# Mutating an antibody Fv against macrophage migration inhibitory factor

The target was macrophage migration inhibitory factor from Eubacteriales: MPCIRCTVNQKLNDQQRQALKEGLMEAIQQIPGKTPDSLMIILQDAADMCFHRDSETACAFVEVNALLRKDPSEHYPAMSKIICELLTRVAGIAGTDVYIRYLATPDWGWNGTNF

The starting Fv, with its heavy (H:) and light (L:) chains each numbered sequentially, was: VH: DVQLQESGPSLVKPSQTLSLTCSVTGDSVAFGAWSWIRKFPGNRLEYMGYVDILGITYYNPSLKSRISITRDTSKNQYYLDLNSVTTEDTATYYCANYSRDYWGQGTLVTVSA VL: DIVLTQSPATLSVTPGNSVSLSCRASQSVSTSLHWYQQKSHESPRLLIKFASQSASGIPSRFSGSGSGTDFTLSINSVETEDFGMYFCQQSYLYSYTFGGGTKLEIK

In silico complex, binder last:
Amino acid sequence: MPCIRCTVNQKLNDQQRQALKEGLMEAIQQIPGKTPDSLMIILQDAADMCFHRDSETACAFVEVNALLRKDPSEHYPAMSKIICELLTRVAGIAGTDVYIRYLATPDWGWNGTNF
Amino acid sequence: DVQLQESGPSLVKPSQTLSLTCSVTGDSVAFGAWSWIRKFPGNRLEYMGYVDILGITYYNPSLKSRISITRDTSKNQYYLDLNSVTTEDTATYYCANYSRDYWGQGTLVTVSA
Amino acid sequence: DIVLTQSPATLSVTPGNSVSLSCRASQSVSTSLHWYQQKSHESPRLLIKFASQSASGIPSRFSGSGSGTDFTLSINSVETEDFGMYFCQQSYLYSYTFGGGTKLEIK
Repeated sequence: MPCIRCTVNQKLNDQQRQALKEGLMEAIQQIPGKTPDSLMIILQDAADMCFHRDSETACAFVEVNALLRKDPSEHYPAMSKIICELLTRVAGIAGTDVYIRYLATPDWGWNGTNF
Repeated sequence: DVQLQESGPSLVKPSQTLSLTCSVTGDSVAFGAWSWIRKFPGNRLEYMGYVDILGITYYNPSLKSRISITRDTSKNQYYLDLNSVTTEDTATYYCANYSRDYWGQGTLVTVSA
Repeated sequence: DIVLTQSPATLSVTPGNSVSLSCRASQSVSTSLHWYQQKSHESPRLLIKFASQSASGIPSRFSGSGSGTDFTLSINSVETEDFGMYFCQQSYLYSYTFGGGTKLEIK
């Protein structure tokens, strides 16, 4: 039950969209028990963003949301490296222009019920 | 201290269904993803498949839809069914979590007439 | 299917020496490559995950490197308890295949 939202200010082409999805599917496996099958990905491109007092430079905000069972925070440094490398390789976004927010919560609904 | 333990028959006749159980302690089957892996004579390992927290399954294409992985969260167990077995299915069968850092001890299943 | 080719098939070493085991993938698996040890009559043990991350409780003499198609497991100063089979395994996008293994034995 993970959901990753990736927001960028660039417009992405189809190849970039596919590469980002595949890279995020790989990255989610860093959290034990999270599979690509259960991952929801939300890509939002061409967003009006301002970072470093700059509206021109390519930037990204990534939200990694997941069902909390056991504290996953020891795995976040590896995920942050993977996600930043992915954004640089696919979209040319420097790591200094990326924020990543991790949120794990026990309060997760699916299929008309809760976990 | 997650522990997994395989159980089931050690001998199965050709054309029958091989059915194994993995009993899990120290973690909940409902809140994880769980795998079956087998080791053939000659030290060759094959990843058979998994069932995830949503009940979504992945199966190795080589098993040609002969495989079924299911779970019973009330018993904290998950299962392997392998249909229409042949002598080529003789192997040691392991259950393991999806991340493969916890394994059962393995159970040898021989398929023979 | 992504084929993993491990070399050598057998590696003889005197305890105290260091060794490197190779795993080569038929196409890129990024860093989704894992290493296992299996001793006689035991279950596989995860050593290295995602090419270079040490699994919990694994001695520091084990290390992994590589990405894409070429991966290496290094064992510094081999100890007598290290002898056995070593397998690589990849998990790239619904592909979960193992290499054929390398047997590490005492010289």

All structures and binding outcomes here came from a predictive model, and none was measured experimentally.

1. The first variant was H:S28E/H:L54E/L:F50L. On the target, whose residues carry no prefix, H:Ser28 had grazed Arg69, H:Leu54 had packed against Met1, Ser38 and Trp110, and L:Phe50 had rested on Gln29 and Gln30. Predicted affinity was far lower than for the starting design, which remained the incumbent. No reliable pose emerged. A charge beside greasy Met1 and Trp110 was plausibly costly, though that mutation was not isolated.

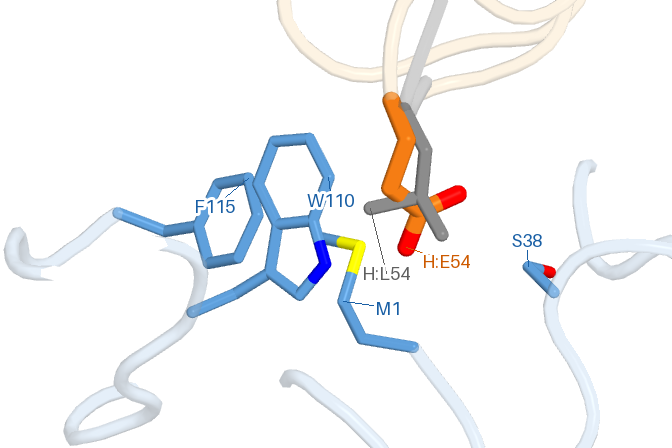
H:L54E laid onto the earlier pose, with the old side chain gray, the new one orange, and target Met1, Ser38, Trp110 and Phe115 blue. Throughout, dashed lines are the polar contacts of just the one model drawn; only those that persist from model to model count as bonds in the text.

2. Next came H:D52E/H:I56F/L:S91N. H:Asp52 had hydrogen-bonded to Thr35 near the like charge of Asp37, H:Ile56 had leaned on Asp37, and L:Ser91 had scarcely reached Gln29. The variant was predicted to bind better and became the incumbent. H:Glu52 lay against Asp37, H:Phe56 only brushed it, and L:Asn91 hydrogen-bonded to Gln29, while L:Leu93 lost contact with Met25. Asparagine's longer reach may have helped, but the credit could not be divided.

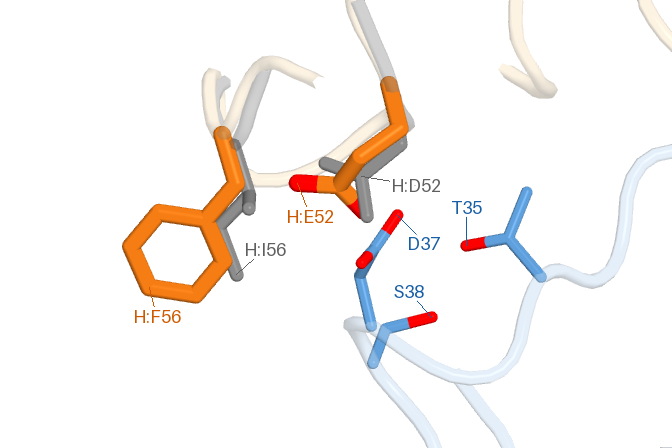
H:D52E/H:I56F with target Thr35, Asp37 and Ser38.

3. H:Y50V/H:Y98S/L:Y92F replaced three tyrosines. H:Tyr50 had hydrogen-bonded to Asp37 and H:Tyr98 to Gln29, both also touching Thr35, while L:Tyr92 had rested on Glu26. A large predicted loss followed, with no dependable pose. Shrinking both heavy-chain rings probably removed packing and hydrogen bonds together.

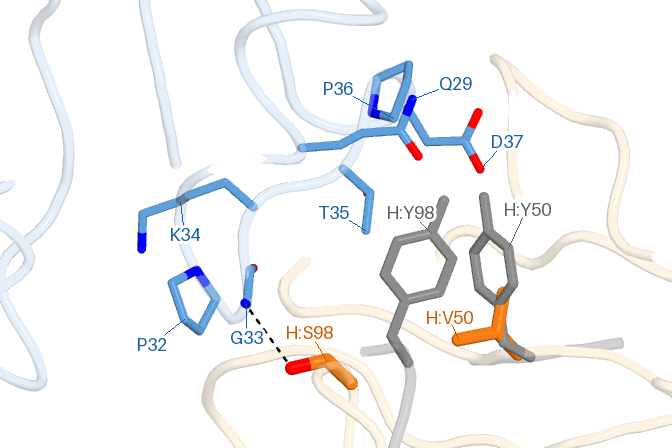
H:Y50V/H:Y98S with target Gln29 and the stretch from Pro32 to Asp37.

4. In H:L54I/H:Y98E/L:L93P, the mutations fell on H:Leu54, nestled among Met1, Ser38, Trp110 and Phe115; H:Tyr98, against Gln29 and Thr35; and L:Leu93, which had touched Glu22 and bonded to Glu26 through its backbone. The variant ranked far below the incumbent and could not be placed with confidence. Proline's restricted backbone and the loss of the tyrosine ring were both possible causes.

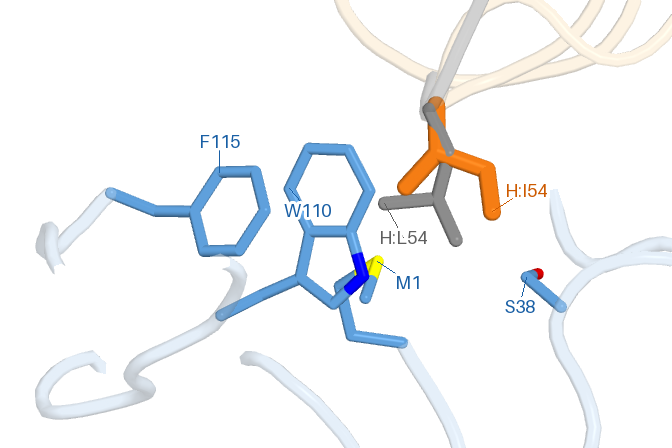
H:L54I laid onto the earlier pose, near target Met1, Ser38, Trp110 and Phe115.

5. H:L54I/H:S99H/L:Q53H changed the same leucine beside Trp110, along with H:Ser99, which had skimmed Pro32 and Gly33, and L:Gln53, a hydrogen-bond partner of Gln30. The combination was computed to be strongly unfavorable, and its contacts were uncertain. Isoleucine branches closer to the backbone than leucine and may have fitted poorly, although either histidine could also have been responsible.

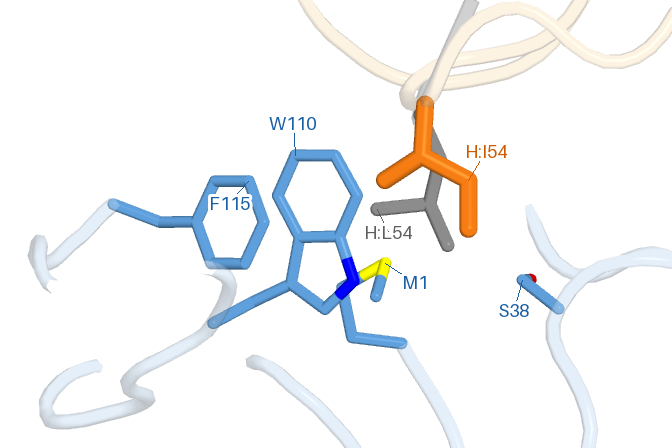
H:L54I among target Met1, Ser38, Trp110 and Phe115.

6. H:Y50D/H:L54I/L:Y92F altered H:Tyr50 at Thr35 and Asp37, H:Leu54 at the Trp110 patch, and L:Tyr92 at Glu26. Predicted affinity fell far below the incumbent's, and no trustworthy pose was found. The new aspartate may have repelled Asp37. Every variant carrying H:L54I had fared badly, but always alongside other mutations.

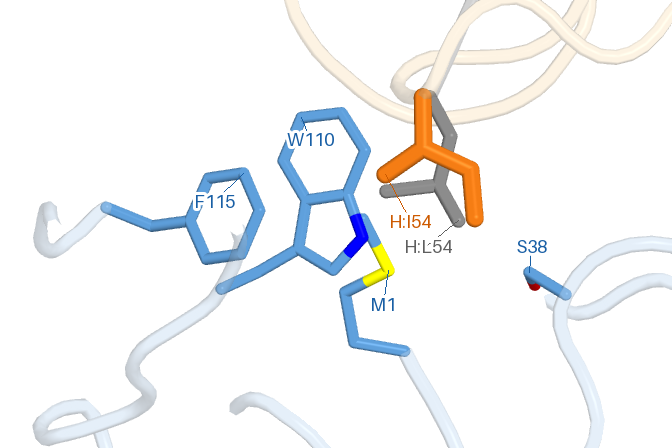
H:L54I beside target Met1, Ser38, Trp110 and Phe115.

7. The single mutation H:F56R replaced a ring that had only brushed Asp37. Predicted affinity was essentially unchanged, so the incumbent stayed. H:Arg56 likewise made only glancing contact, with no salt bridge. Elsewhere, L:Leu93 regained Met25 and H:Tyr50 lost its packing against Thr35. An opposite charge apparently offered little from so peripheral a position.

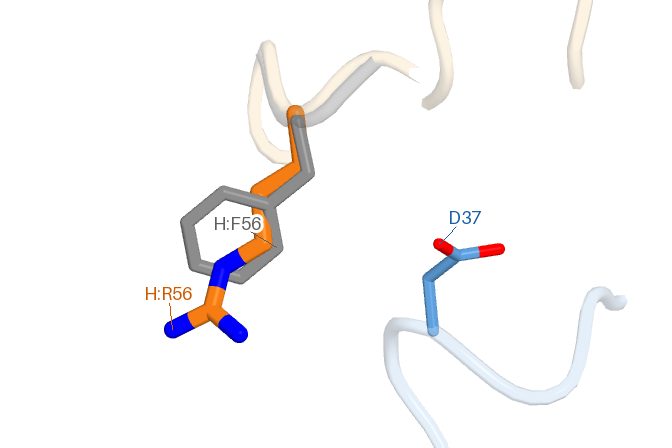
H:F56R with target Asp37.

8. H:I53F/H:S99T/L:F50W enlarged three side chains. H:Ile53 had packed against Met1 and Phe115, H:Ser99 had grazed Pro32 and Gly33, and L:Phe50 had covered Gln29 and Gln30. The variant was predicted to bind far worse. Crowding was a reasonable guess, but there was no reliable pose to check it against.

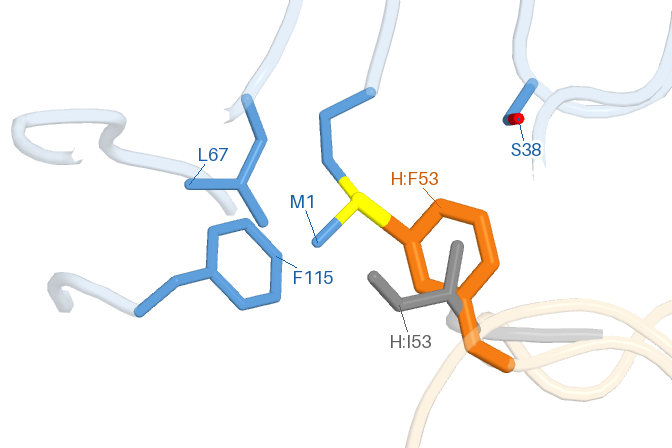
H:I53F with target Met1, Ser38, Leu67 and Phe115.

9. H:Y50E alone replaced the tyrosine that had lain against Thr35 and Asp37 and hydrogen-bonded to the latter. The predicted loss was large, leaving the binding geometry unresolved. Here the effect belonged to one position. Glutamate presumably gave up both the ring's packing and its hydrogen-bond donor, perhaps adding repulsion from Asp37.

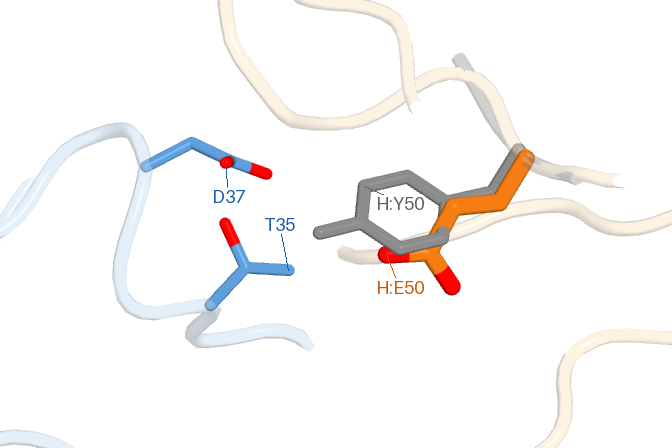
H:Y50E laid onto the earlier pose, beside target Thr35 and Asp37.

10. H:Y98H/L:N91G/L:L93F changed H:Tyr98 and L:Asn91, both hydrogen-bonded to Gln29, together with L:Leu93 at Glu22 and Glu26. It ranked far lower than the incumbent, without a convincing pose. Disturbing both partners of Gln29 may have mattered, as may the bulkier L:Phe93.

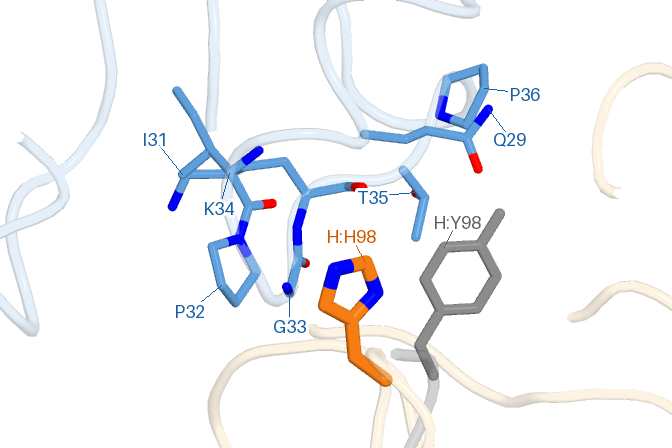
H:Y98H laid onto the earlier pose, with target Gln29 and Ile31 through Pro36.

11. L:Y92W exchanged the ring resting on Glu26 for a larger one. The variant ranked about level with the incumbent and was not kept. L:Trp92 still lay against Glu26, which gained hydrogen bonds to L:Ser30 and L:Thr31 but lost its bond to the L:Leu93 backbone. The position seemed to tolerate another aromatic residue, and the added bonds brought no net predicted gain.

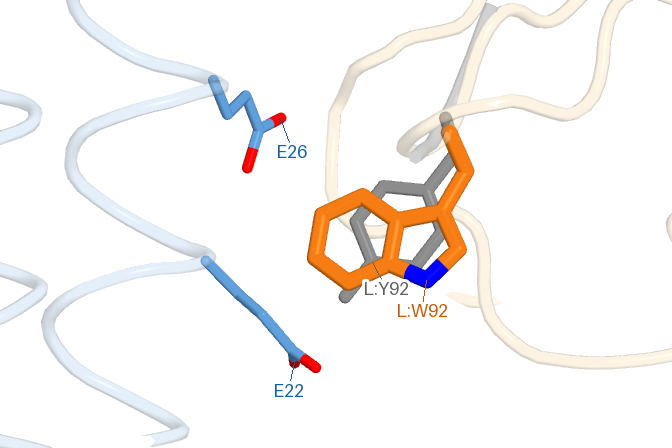
L:Y92W with target Glu22 and Glu26.

12. In H:F31E/H:E52D/L:Y92F, the old H:Phe31 had contacted Leu67 and Arg69, H:Glu52 had touched Asp37, and L:Tyr92 had touched Glu26. Predicted affinity hardly moved, and the incumbent was retained. H:Glu31 formed a salt bridge with Arg69 but left Leu67, H:Asp52 bonded to Thr35 close to the like-charged Asp37, and L:Phe92 stayed on Glu26. H:Ile53 lost its packing with Phe115, as did L:Tyr94 with Asp37. Gains and losses may have cancelled, or each may have been small.

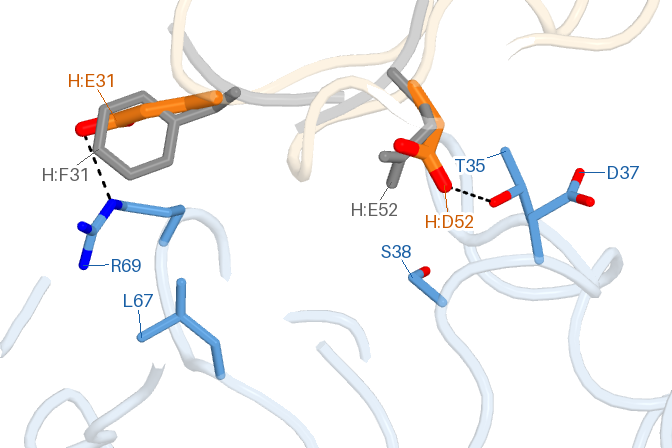
H:F31E/H:E52D with target Thr35, Asp37, Ser38, Leu67 and Arg69.

13. H:L54V/L:K49R/L:F50Y involved H:Leu54 at the Trp110 patch, the framework residue L:Lys49, which had just reached His75, and L:Phe50 on Gln29 and Gln30. These mutations were computed to be highly unfavorable, and the complex could not be modelled reliably. The shorter valine may have covered the patch less well, though the light-chain changes could not be excluded.

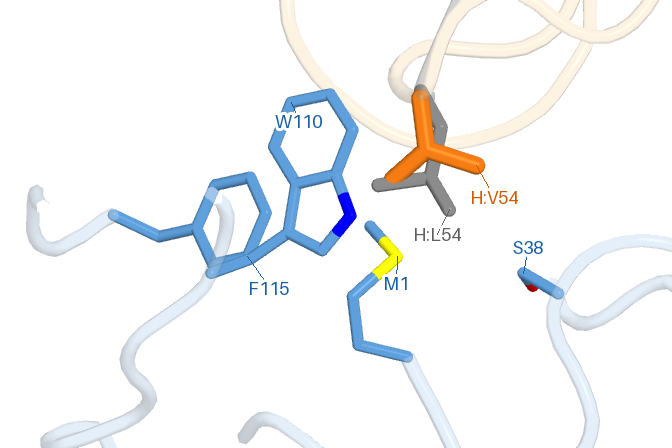
H:L54V with target Met1, Ser38, Trp110 and Phe115.

14. H:Y50R/L:F50S/L:Y92W replaced H:Tyr50 at Thr35 and Asp37, L:Phe50 at Gln29 and Gln30, and L:Tyr92 at Glu26. Predicted affinity was much lower, with no credible pose. Because L:Y92W had been neutral alone, suspicion fell on the two lost rings.

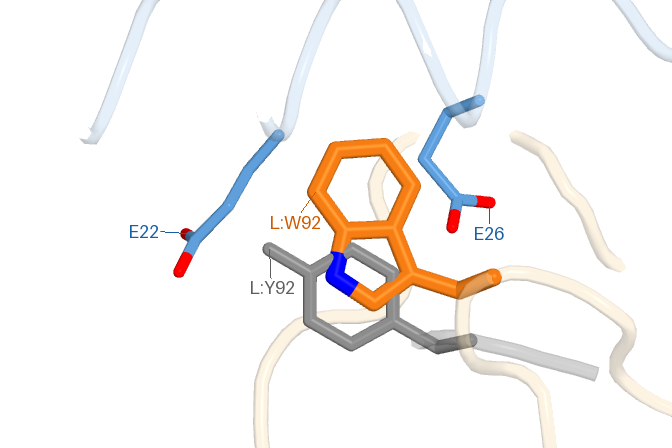
L:Y92W laid onto the earlier pose, near target Glu22 and Glu26.

15. H:Y50V by itself put a small nonpolar residue where tyrosine had engaged Thr35 and Asp37. The variant was predicted to bind far worse, and its placement was uncertain. Since uncharged valine fared as badly as glutamate, repulsion alone could not account for both results. The tyrosine's ring, its hydroxyl or both appeared to be needed.

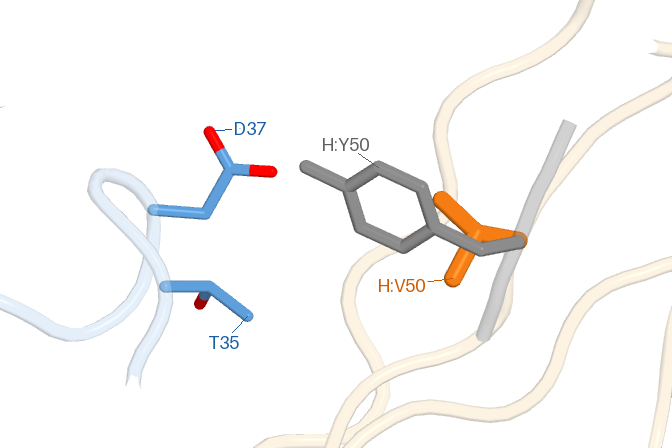
H:Y50V with target Thr35 and Asp37.

16. H:S99D changed a serine in the third heavy-chain binding loop that had only skimmed Pro32 and Gly33. The result was a predicted gain, and the variant became the incumbent. H:Asp99 packed against Pro32 and hydrogen-bonded to the Gly33 backbone. Glu26 gained a bond to L:Ser30 and lost the one to the L:Leu93 backbone, while L:Tyr94 came away from Asp37. A carboxylate is a good acceptor for a backbone amide, so aspartate probably secured a target loop that serine could hardly reach.

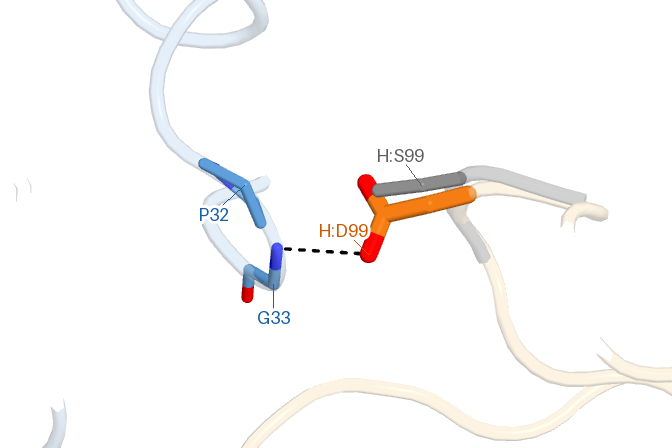
H:S99D with target Pro32 and Gly33.

17. H:F56T/L:L93F/L:Y94D was made on this new incumbent, in which H:Phe56 rested on Asp37, L:Leu93 contacted Glu22 and Met25, and L:Tyr94 had no consistent partner. It ranked far lower and gave no dependable contacts. An added carboxylate near this acidic surface may have been repelled, or L:Phe93 may have been too bulky, as was also possible in variant 10.

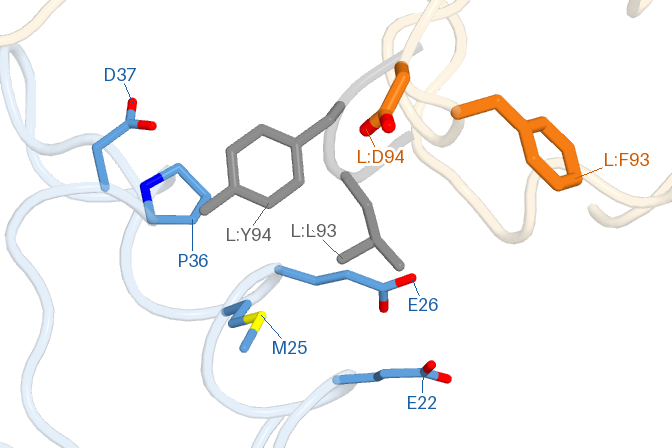
L:L93F/L:Y94D laid onto the earlier pose, with target Glu22, Met25, Glu26, Pro36 and Asp37.

18. H:F31Y added a hydroxyl to a ring that had lain against Leu67, Arg69 and Phe115. Predicted affinity was about the same, and the incumbent stood. H:Tyr31 kept Leu67 and Arg69 but not Phe115, suggesting that this contact contributed little.

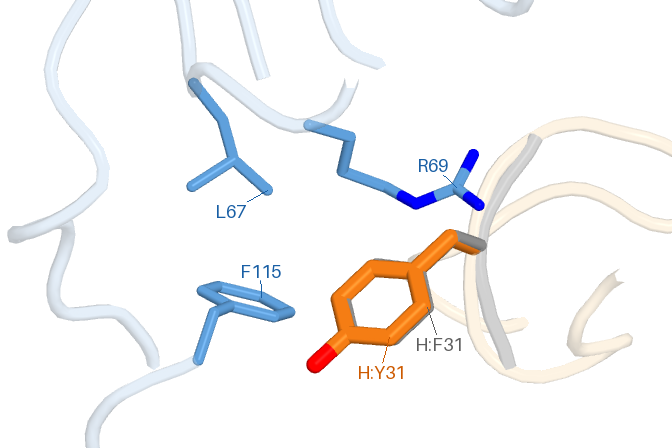
H:F31Y with target Leu67, Arg69 and Phe115.

The best design was variant 16, carrying H:D52E/H:I56F/H:S99D/L:S91N. It was predicted to bind far better than the starting Fv, with moderate confidence in the modelled interface.

Its sequence was: VH: DVQLQESGPSLVKPSQTLSLTCSVTGDSVAFGAWSWIRKFPGNRLEYMGYVEILGFTYYNPSLKSRISITRDTSKNQYYLDLNSVTTEDTATYYCANYDRDYWGQGTLVTVSA VL: DIVLTQSPATLSVTPGNSVSLSCRASQSVSTSLHWYQQKSHESPRLLIKFASQSASGIPSRFSGSGSGTDFTLSINSVETEDFGMYFCQQNYLYSYTFGGGTKLEIK

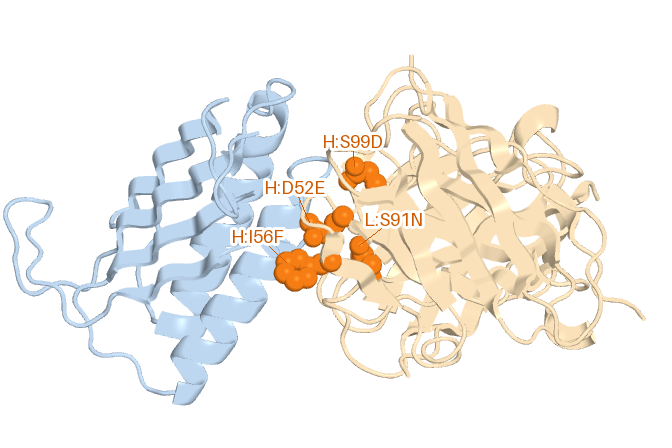
The whole final complex, with the target pale blue, the binder pale orange and the side chains that differ from the start as orange spheres.

The predictions most clearly favored keeping H:Tyr50 against Thr35 and Asp37, and placing aspartate at H:99 to meet the Gly33 backbone, since single mutations supported both. Combined mutations less directly favored aliphatic H:Ile53 and H:Leu54 on the patch formed by Met1, Trp110 and Phe115, and hydrogen-bonding H:Tyr98 and L:Asn91 at Gln29. Similar evidence supported aromatic L:Phe50 and polar L:Gln53 at Gln30, and L:Leu93 at Glu22 and Met25.

There was more latitude at H:31, H:52 and H:56, and L:92 accepted other aromatic rings. The predictions argued against trading H:Tyr50 for a small or acidic residue. More tentatively, they disfavored charge or altered branching at H:54, and extra bulk at H:53, L:50 or L:93.